# A nanobody against a Staphylococcus kloosii DUF2922 protein

The starting design is a 113-residue nanobody that sits across a helix and the neighboring strands and loops of its target, a DUF2922 domain-containing protein from Staphylococcus kloosii. All structures and binding outcomes here are computed, and none has been tested experimentally.

Target sequence: MTQTLELTFTNDLKKPLKLQLSKIEHDVDATKVRNSMAALIDLDILRISKSKPTQVQSAHLIDKTIRTLFDVSTTPN

Starting nanobody: QVQLQESGGGLVQAGGSLRLSCAASGNISSILWMGWYRQAPGKEREFVAAIFIDGYTKYADSVKGRFTISRDNAKNTVYLQMNSLKPEDTAVYYCASDGGEYWGQGTQVTVSS

Structure prediction before any mutation:
Amino acid sequence: MTQTLELTFTNDLKKPLKLQLSKIEHDVDATKVRNSMAALIDLDILRISKSKPTQVQSAHLIDKTIRTLFDVSTTPN
Amino acid sequence: QVQLQESGGGLVQAGGSLRLSCAASGNISSILWMGWYRQAPGKEREFVAAIFIDGYTKYADSVKGRFTISRDNAKNTVYLQMNSLKPEDTAVYYCASDGGEYWGQGTQVTVSS
């Protein structure tokens, strides 16, 4: 089971910019995530949809559960 | 607490290659990205490269195409492969977690002309 960490920034026009980090296999500390996002802004290394993040907005851990209704790729020959 | 230990620095001639290592230990479960920074004498520390927990990488423009950052998750170790080295790459190279929460003590890289 893996989670996705979705980081939401805003640019100078207050438009949301989202960065997803996949394959999160353990819990994350909210304070450390927020500080890491601030550090990414200070380093000026992110471009999301060709836009520069200037503020931290939110972070979410996303769990996804798949319930298979059918899958023909698993059918025997 | 996180401990970061760099290794692999040294003296190399221009055009040569070096590979730096950064081993992480301690409470590393919350680290979202690790990176390399460098500081030459009389200059400010500058970003070199970063690798995120999911393998996404970013590079400073000055090193793109010459340096490659990678990670061995089983060893909790991040590598910086530095090719086509130039005298202006001479600096102390630091490993850091999450943009500076924890720092290594640095490893000297000297590129002679």

Residues are numbered sequentially along each chain, without an antibody numbering scheme. The binder's CDR1 loop reaches target His26 and the helix running from Lys32 to Leu43. CDR2 lies against target Leu21, Ser22 and Ile24, CDR3 meets Lys32 and Ser36, and framework residues Tyr37 and Phe47 rest on target Leu43 and Ile45, respectively.

Each candidate makes its swaps on the running best, initially the starting design, and is compared with it.

## Around the target's Lys32 and Leu21

Problem: Do Ser29→His, Ser30→Gln and Glu101→Gln reduce how well the binder holds onto the target?

Solution: Yes, the predicted hold is reduced. Binder Ser29 originally touches target His26, while Ser30 hydrogen-bonds to target Lys32 and Glu101 forms a salt bridge with it. Glutamine cannot supply that negative charge, but the candidate has no reliable placement, so the cause stays uncertain.

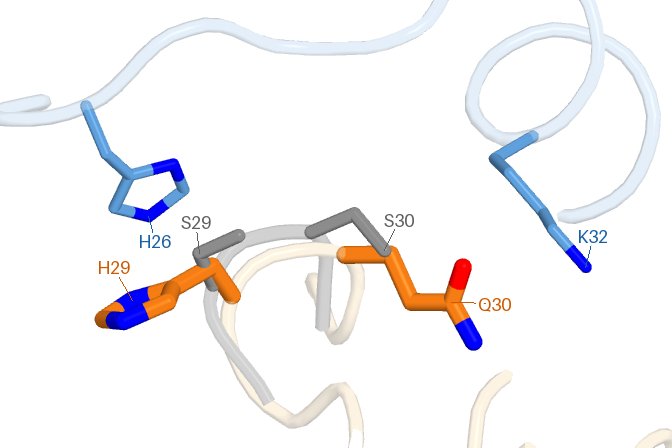
Ser30→Gln and Ser29→His near target His26 and Lys32, with old side chains gray, new ones orange and target residues blue. Each close-up shows one of several predicted models, with close polar atoms joined by dashes; the description keeps to bonds found in a majority of the models.

Problem: Do Ser30→Asn and Glu101→Gln compromise recognition of the target?

Solution: Yes, predicted recognition is compromised. Both binder partners of target Lys32 change again, and the model cannot place the candidate with confidence. The shared loss of charge at 101 is a suspect, though position 30 also changes both times.

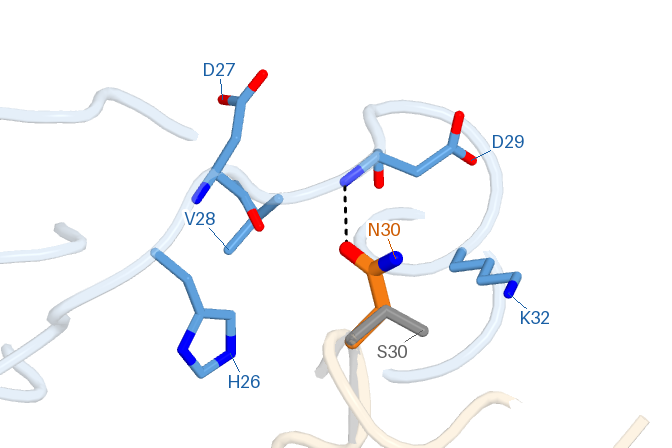
Ser30→Asn beside the target stretch from His26 to Lys32.

Problem: Are Leu32→His and Asp54→Leu deleterious to binding?

Solution: Yes, they are predicted to be deleterious. Binder Leu32 sits against target Leu5 and Val33, and Asp54 hydrogen-bonds to the backbone of target Ser22. A polar ring at a greasy site and a hydrocarbon at a polar one may both be mismatches, although no trustworthy structure shows this.

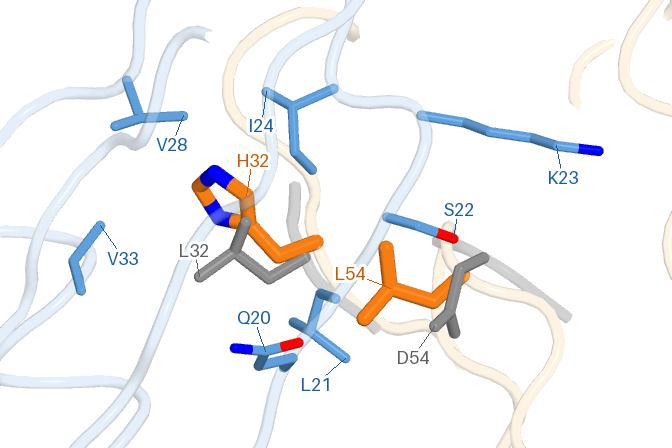
Asp54→Leu and Leu32→His, laid onto the earlier design's pose, near target Leu21, Ser22 and Val33.

Problem: Do Phe52→Trp and Glu101→Phe loosen the binder's hold?

Solution: Yes, the modeled hold is looser. Binder Phe52 lies against target Leu21 and Leu40, where tryptophan might be too bulky, and phenylalanine at 101 cannot form the salt bridge. With the candidate's position unresolved, both explanations are conjecture.

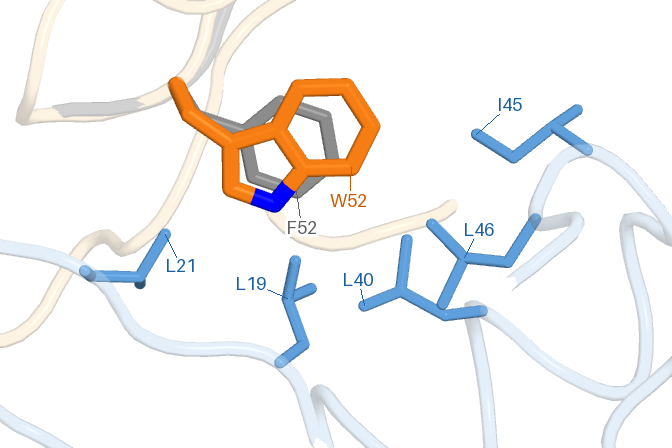
Phe52→Trp among target Leu19, Leu21, Leu40 and Leu46.

## The target's leucine-rich face and its edges

Problem: Do Trp33→Phe and Lys58→Leu compromise recognition?

Solution: No, predicted recognition improves, and this candidate becomes the running best. Binder Phe33 gives up tryptophan's hydrogen bond to target Ser36 but stays against Leu40 and Leu43. Leu58 trades lysine's bond to the target Ile45 backbone for nonpolar contact with Ile45 and Leu46.

Elsewhere, binder Leu32 gains target Ser36 and binder Tyr56 gains target Leu19, while packing against target His26 and Leu5 lapses, as does binder Ile53's contact with target Leu21. A better hydrophobic fit plausibly outweighs the lost bonds, though neither swap can be credited alone.

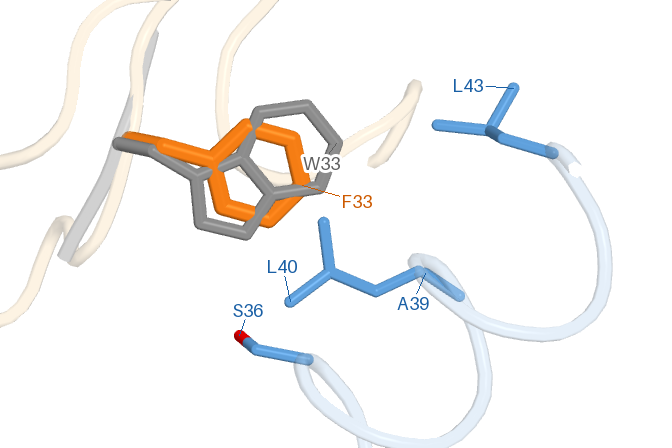
Trp33→Phe beside target Ser36, Ala39, Leu40 and Leu43.

Problem: Are Met34→Ile, Ile53→Val and Tyr56→Asn deleterious to binding?

Solution: No, the model finds them advantageous, and all three join the running best. Binder position 34 has no lasting target contact before or after. Val53 and Asn56 only graze the target, where their predecessors rested on Ile24 and Leu19, respectively. Binder Phe52 picks up target Leu19, while Leu58 loses target Leu46. These contacts do not readily explain the gain.

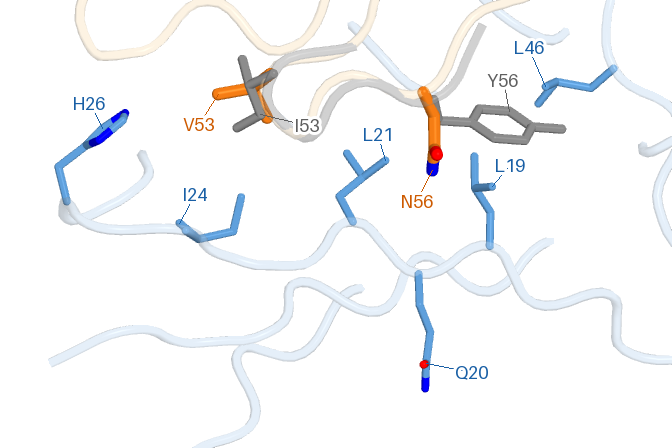
Ile53→Val and Tyr56→Asn near target Leu19, Gln20, Leu21, Ile24 and His26.

Problem: Do Ser29→Phe and Asp54→Glu reduce the binder's hold?

Solution: Yes, the computed hold is reduced. At binder position 29, a backbone hydrogen bond to target His26 gives way to packing. Glu54 still touches target Leu21 and Ser22 but loses the bond to the Ser22 backbone, suggesting that aspartate's shorter reach suits this spot.

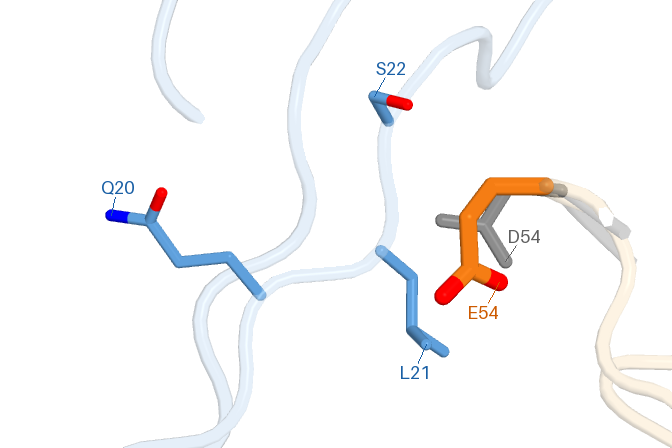
Asp54→Glu beside target Gln20, Leu21 and Ser22.

Problem: Do Ser30→Gly and Leu58→Asn compromise recognition?

Solution: Yes, recognition is predicted to suffer. Binder position 30 only brushes target Lys32 either way. Asn58 bonds to the target Ile45 backbone instead of packing against that residue, and binder Phe52 loses target Leu19. A hydrogen bond again seems less useful at 58 than nonpolar contact.

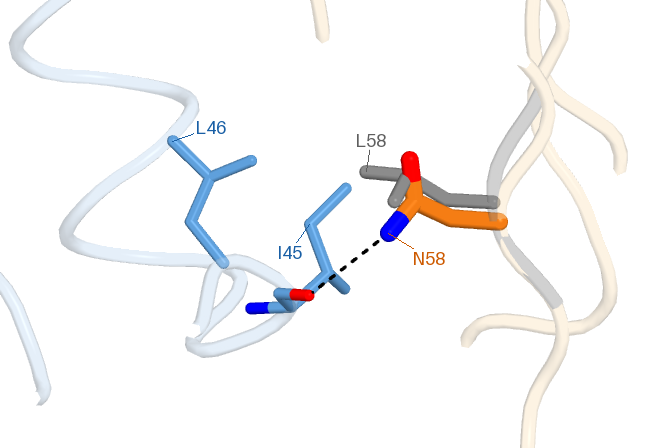
Leu58→Asn beside target Ile45 and Leu46.

Problem: Are Leu32→Ala and Phe33→Leu deleterious to binding?

Solution: Yes, strongly so in the prediction. In the running best, binder Leu32 covers target Leu5, Val33 and Ser36, and Phe33 covers Leu40 and Leu43. Shrinking both probably leaves the helix poorly covered, but no dependable arrangement emerges to confirm it.

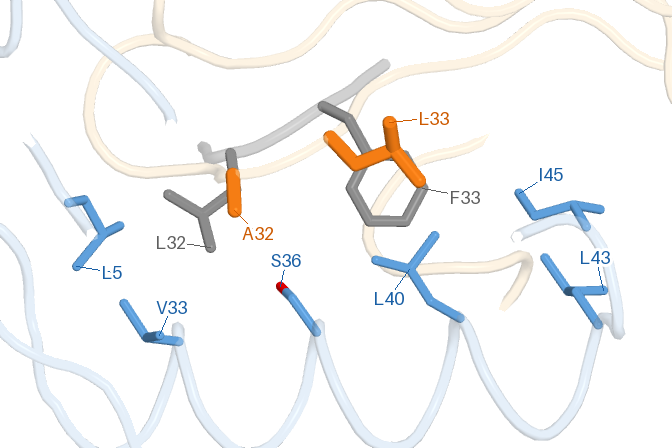
Phe33→Leu and Leu32→Ala near target Leu5, Val33, Ser36, Leu40 and Leu43.

Problem: Do Ser29→His and Asn56→Gln weaken the binder's hold?

Solution: No, the predicted hold becomes much firmer, making this the running best. Binder His29 both hydrogen-bonds to and packs against target His26, where serine offered only a backbone bond. Gln56, one carbon longer than the grazing asparagine, bonds to the target Gln20 backbone. Binder Leu58 also regains target Leu46.

Either new polar contact could drive the gain. His29 also appeared in the first candidate, so that setback may reflect its companion swaps or the different background.

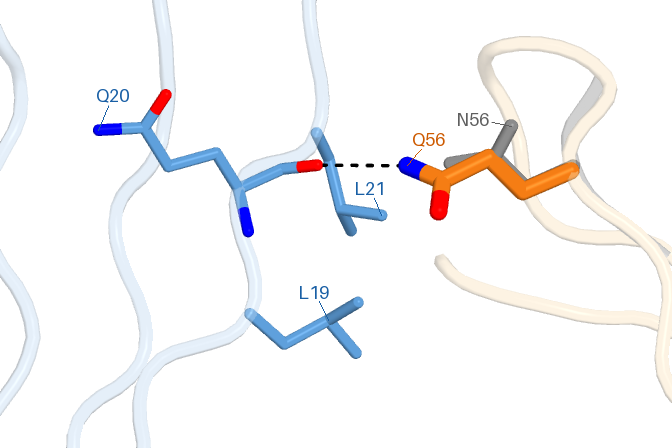
Asn56→Gln beside target Leu19, Gln20 and Leu21.

## Along the target helix and the adjoining strand

Problem: Do Gln56→Arg and Asp98→Phe compromise recognition?

Solution: Yes, predicted recognition is severely compromised. Binder Arg56 keeps the bond to target Gln20 and adds contact with Leu19. Phe98 lies against target Ala39 and Leu43, giving up aspartate's salt bridge to Lys32 and hydrogen bond to Ser36.

Binder Phe33 and Tyr37 lose target Leu43, although Phe47 gains it, and Leu58 loses target Ile45. The new ring may displace useful neighbors as well as removing a charge.

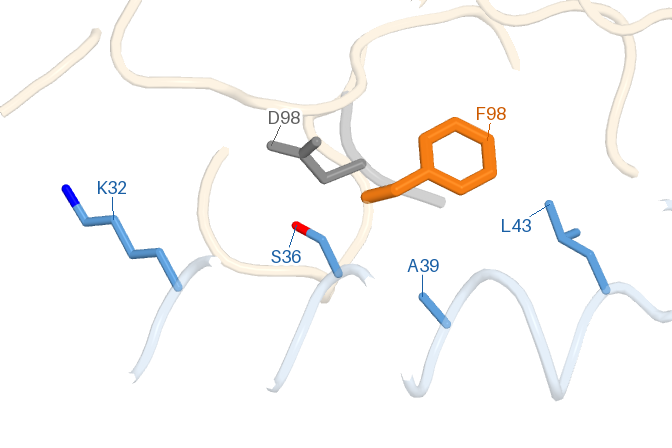
Asp98→Phe near target Lys32, Ser36, Ala39 and Leu43.

Problem: Are Phe33→Ile and Phe52→Met deleterious to binding?

Solution: Yes, the modeled penalty is large. Binder Ile33 keeps target Leu40 but loses Leu43, and Met52 keeps Leu19 and Leu21 but loses Leu40. Binder Asp98's salt bridge to target Lys32 also disappears. Hydrophobicity alone seems insufficient, since neither replacement spans what its ring did.

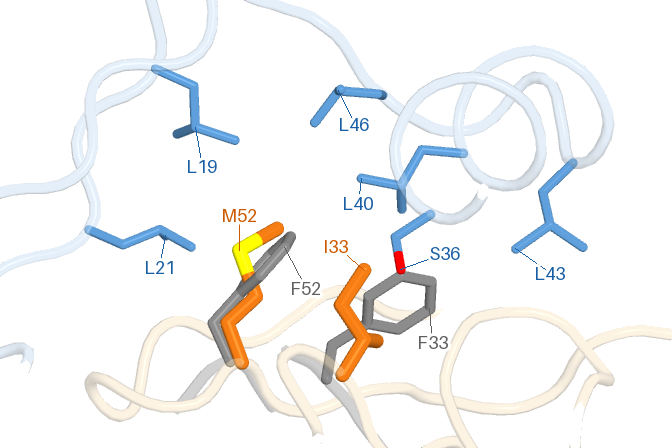
Phe52→Met and Phe33→Ile among target Leu19, Leu21, Leu40 and Leu43.

Problem: Do Phe52→Leu and Gly99→Ser reduce the binder's hold?

Solution: Yes, the hold is expected to weaken. Of three target leucines, binder Leu52 retains only Leu21, and Ser99 loses glycine's faint contact with target Ala39 and Leu43. Binder Phe33 gains target Ala39 and Phe47 gains Leu43, but binder Leu32 leaves target Leu5 and both salt bridges to target Lys32 vanish. Such scattered changes suggest that the binder shifts.

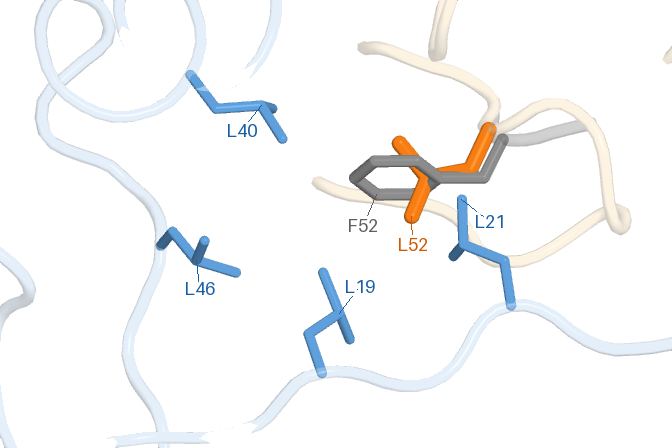
Phe52→Leu among target Leu19, Leu21, Leu40 and Leu46.

Problem: Do Ser30→Gly, Phe52→Ile and Glu101→Arg compromise recognition?

Solution: Yes, computed recognition falls sharply. In the running best, binder Ser30 makes a backbone hydrogen bond to target Lys32, and Glu101 pairs with its charge. Arginine might repel that lysine, and isoleucine might underfill the leucine cluster, but the placement is too uncertain to say.

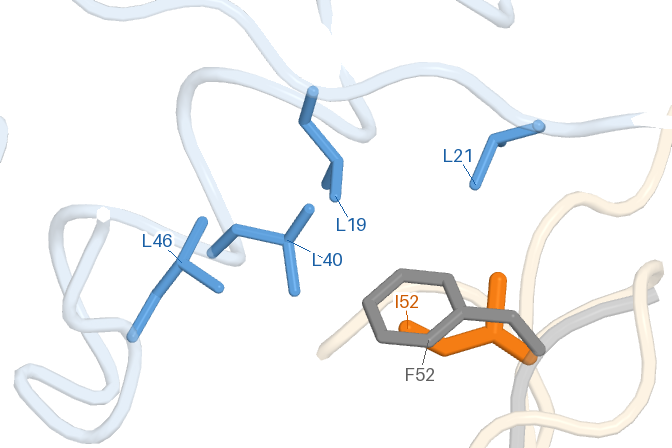
Phe52→Ile near target Leu19, Leu21, Leu40 and Leu46.

Problem: Are Ser30→Arg, Phe33→Val and Leu58→Glu deleterious to binding?

Solution: Yes, they are predicted to be highly deleterious. Binder Arg30 bonds to the backbone of target Asp27, replacing the link to Lys32. Val33 loses target Leu43 and scarcely reaches Leu40, which binder Phe52 also loses. Charged Glu58 only skims target Ile45 and Arg47, where leucine covered Ile45 and Leu46. The thinner hydrophobic contact probably outweighs the new bond.

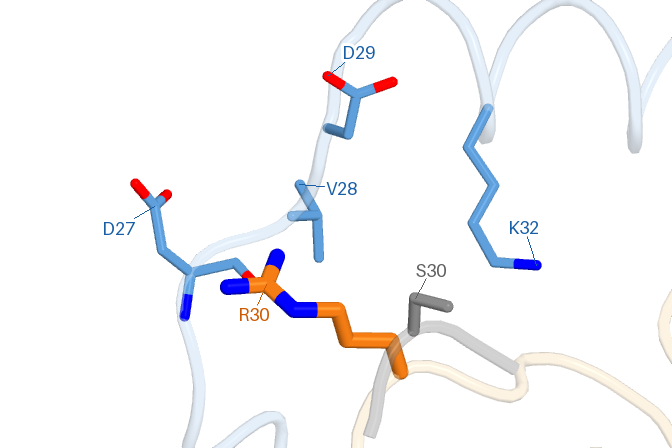
Ser30→Arg near target Asp27, Val28, Asp29 and Lys32.

Problem: Do Phe33→Val and Asp98→Glu loosen the binder's hold?

Solution: Yes, the predicted hold is far looser. Binder Val33 keeps target Leu40 but misses Leu43. Glu98 preserves the bond to target Ser36 and adds contact with Ala39, yet neither it nor Glu101 forms a salt bridge with target Lys32. Keeping the charge apparently does not guarantee the geometry.

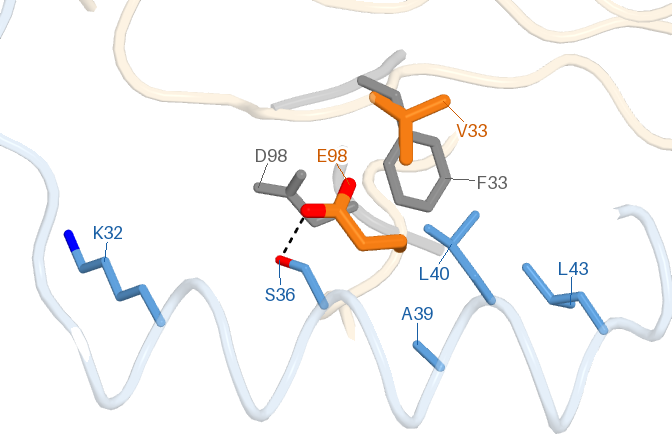
Asp98→Glu and Phe33→Val along target Lys32, Ser36, Ala39, Leu40 and Leu43.

## The assembled interface

The best design overall carries Ser29→His, Trp33→Phe, Met34→Ile, Ile53→Val, Tyr56→Gln (by way of Asn) and Lys58→Leu. It is predicted to bind far better than the start, with a confidently modeled interface.

Its sequence: QVQLQESGGGLVQAGGSLRLSCAASGNIHSILFIGWYRQAPGKEREFVAAIFVDGQTLYADSVKGRFTISRDNAKNTVYLQMNSLKPEDTAVYYCASDGGEYWGQGTQVTVSS

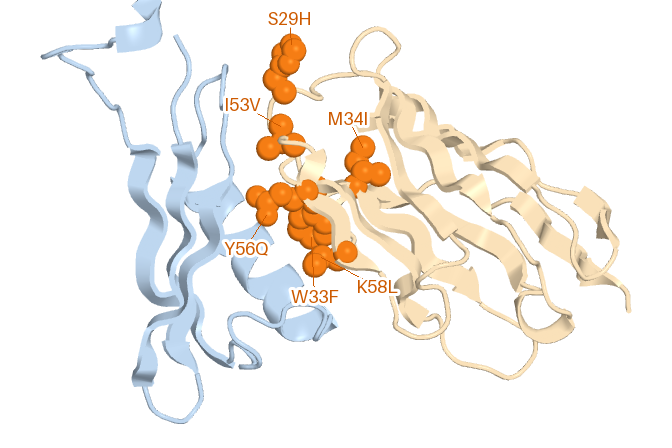
The whole final complex, with the target pale blue, the binder pale orange and side chains that differ from the start as orange spheres.

## What this target wants from a binder

No swap is tested alone, so these preferences are inferred from combinations. The predictions favor a hydrophobic center, with binder Phe33 on target Leu40 and Leu43, and Phe52 spanning Leu19, Leu21 and Leu40. Binder Leu32 covers target Leu5 and Val33, Leu58 covers Ile45 and Leu46, and framework Tyr37 and Phe47 add support.

Around that center, they favor polar side chains of the right length: binder His29 for target His26, Asp54 for the Ser22 backbone and Gln56 for the Gln20 backbone. Binder Asp98 and Glu101 supply negative charge to target Lys32, with Ser30 alongside.

The predictions argue against nonaromatic replacements at binder positions 33 and 52, a small or polar residue at 32, a polar one at 58, longer acids at 54 and 98, and removing the negative charges that face target Lys32.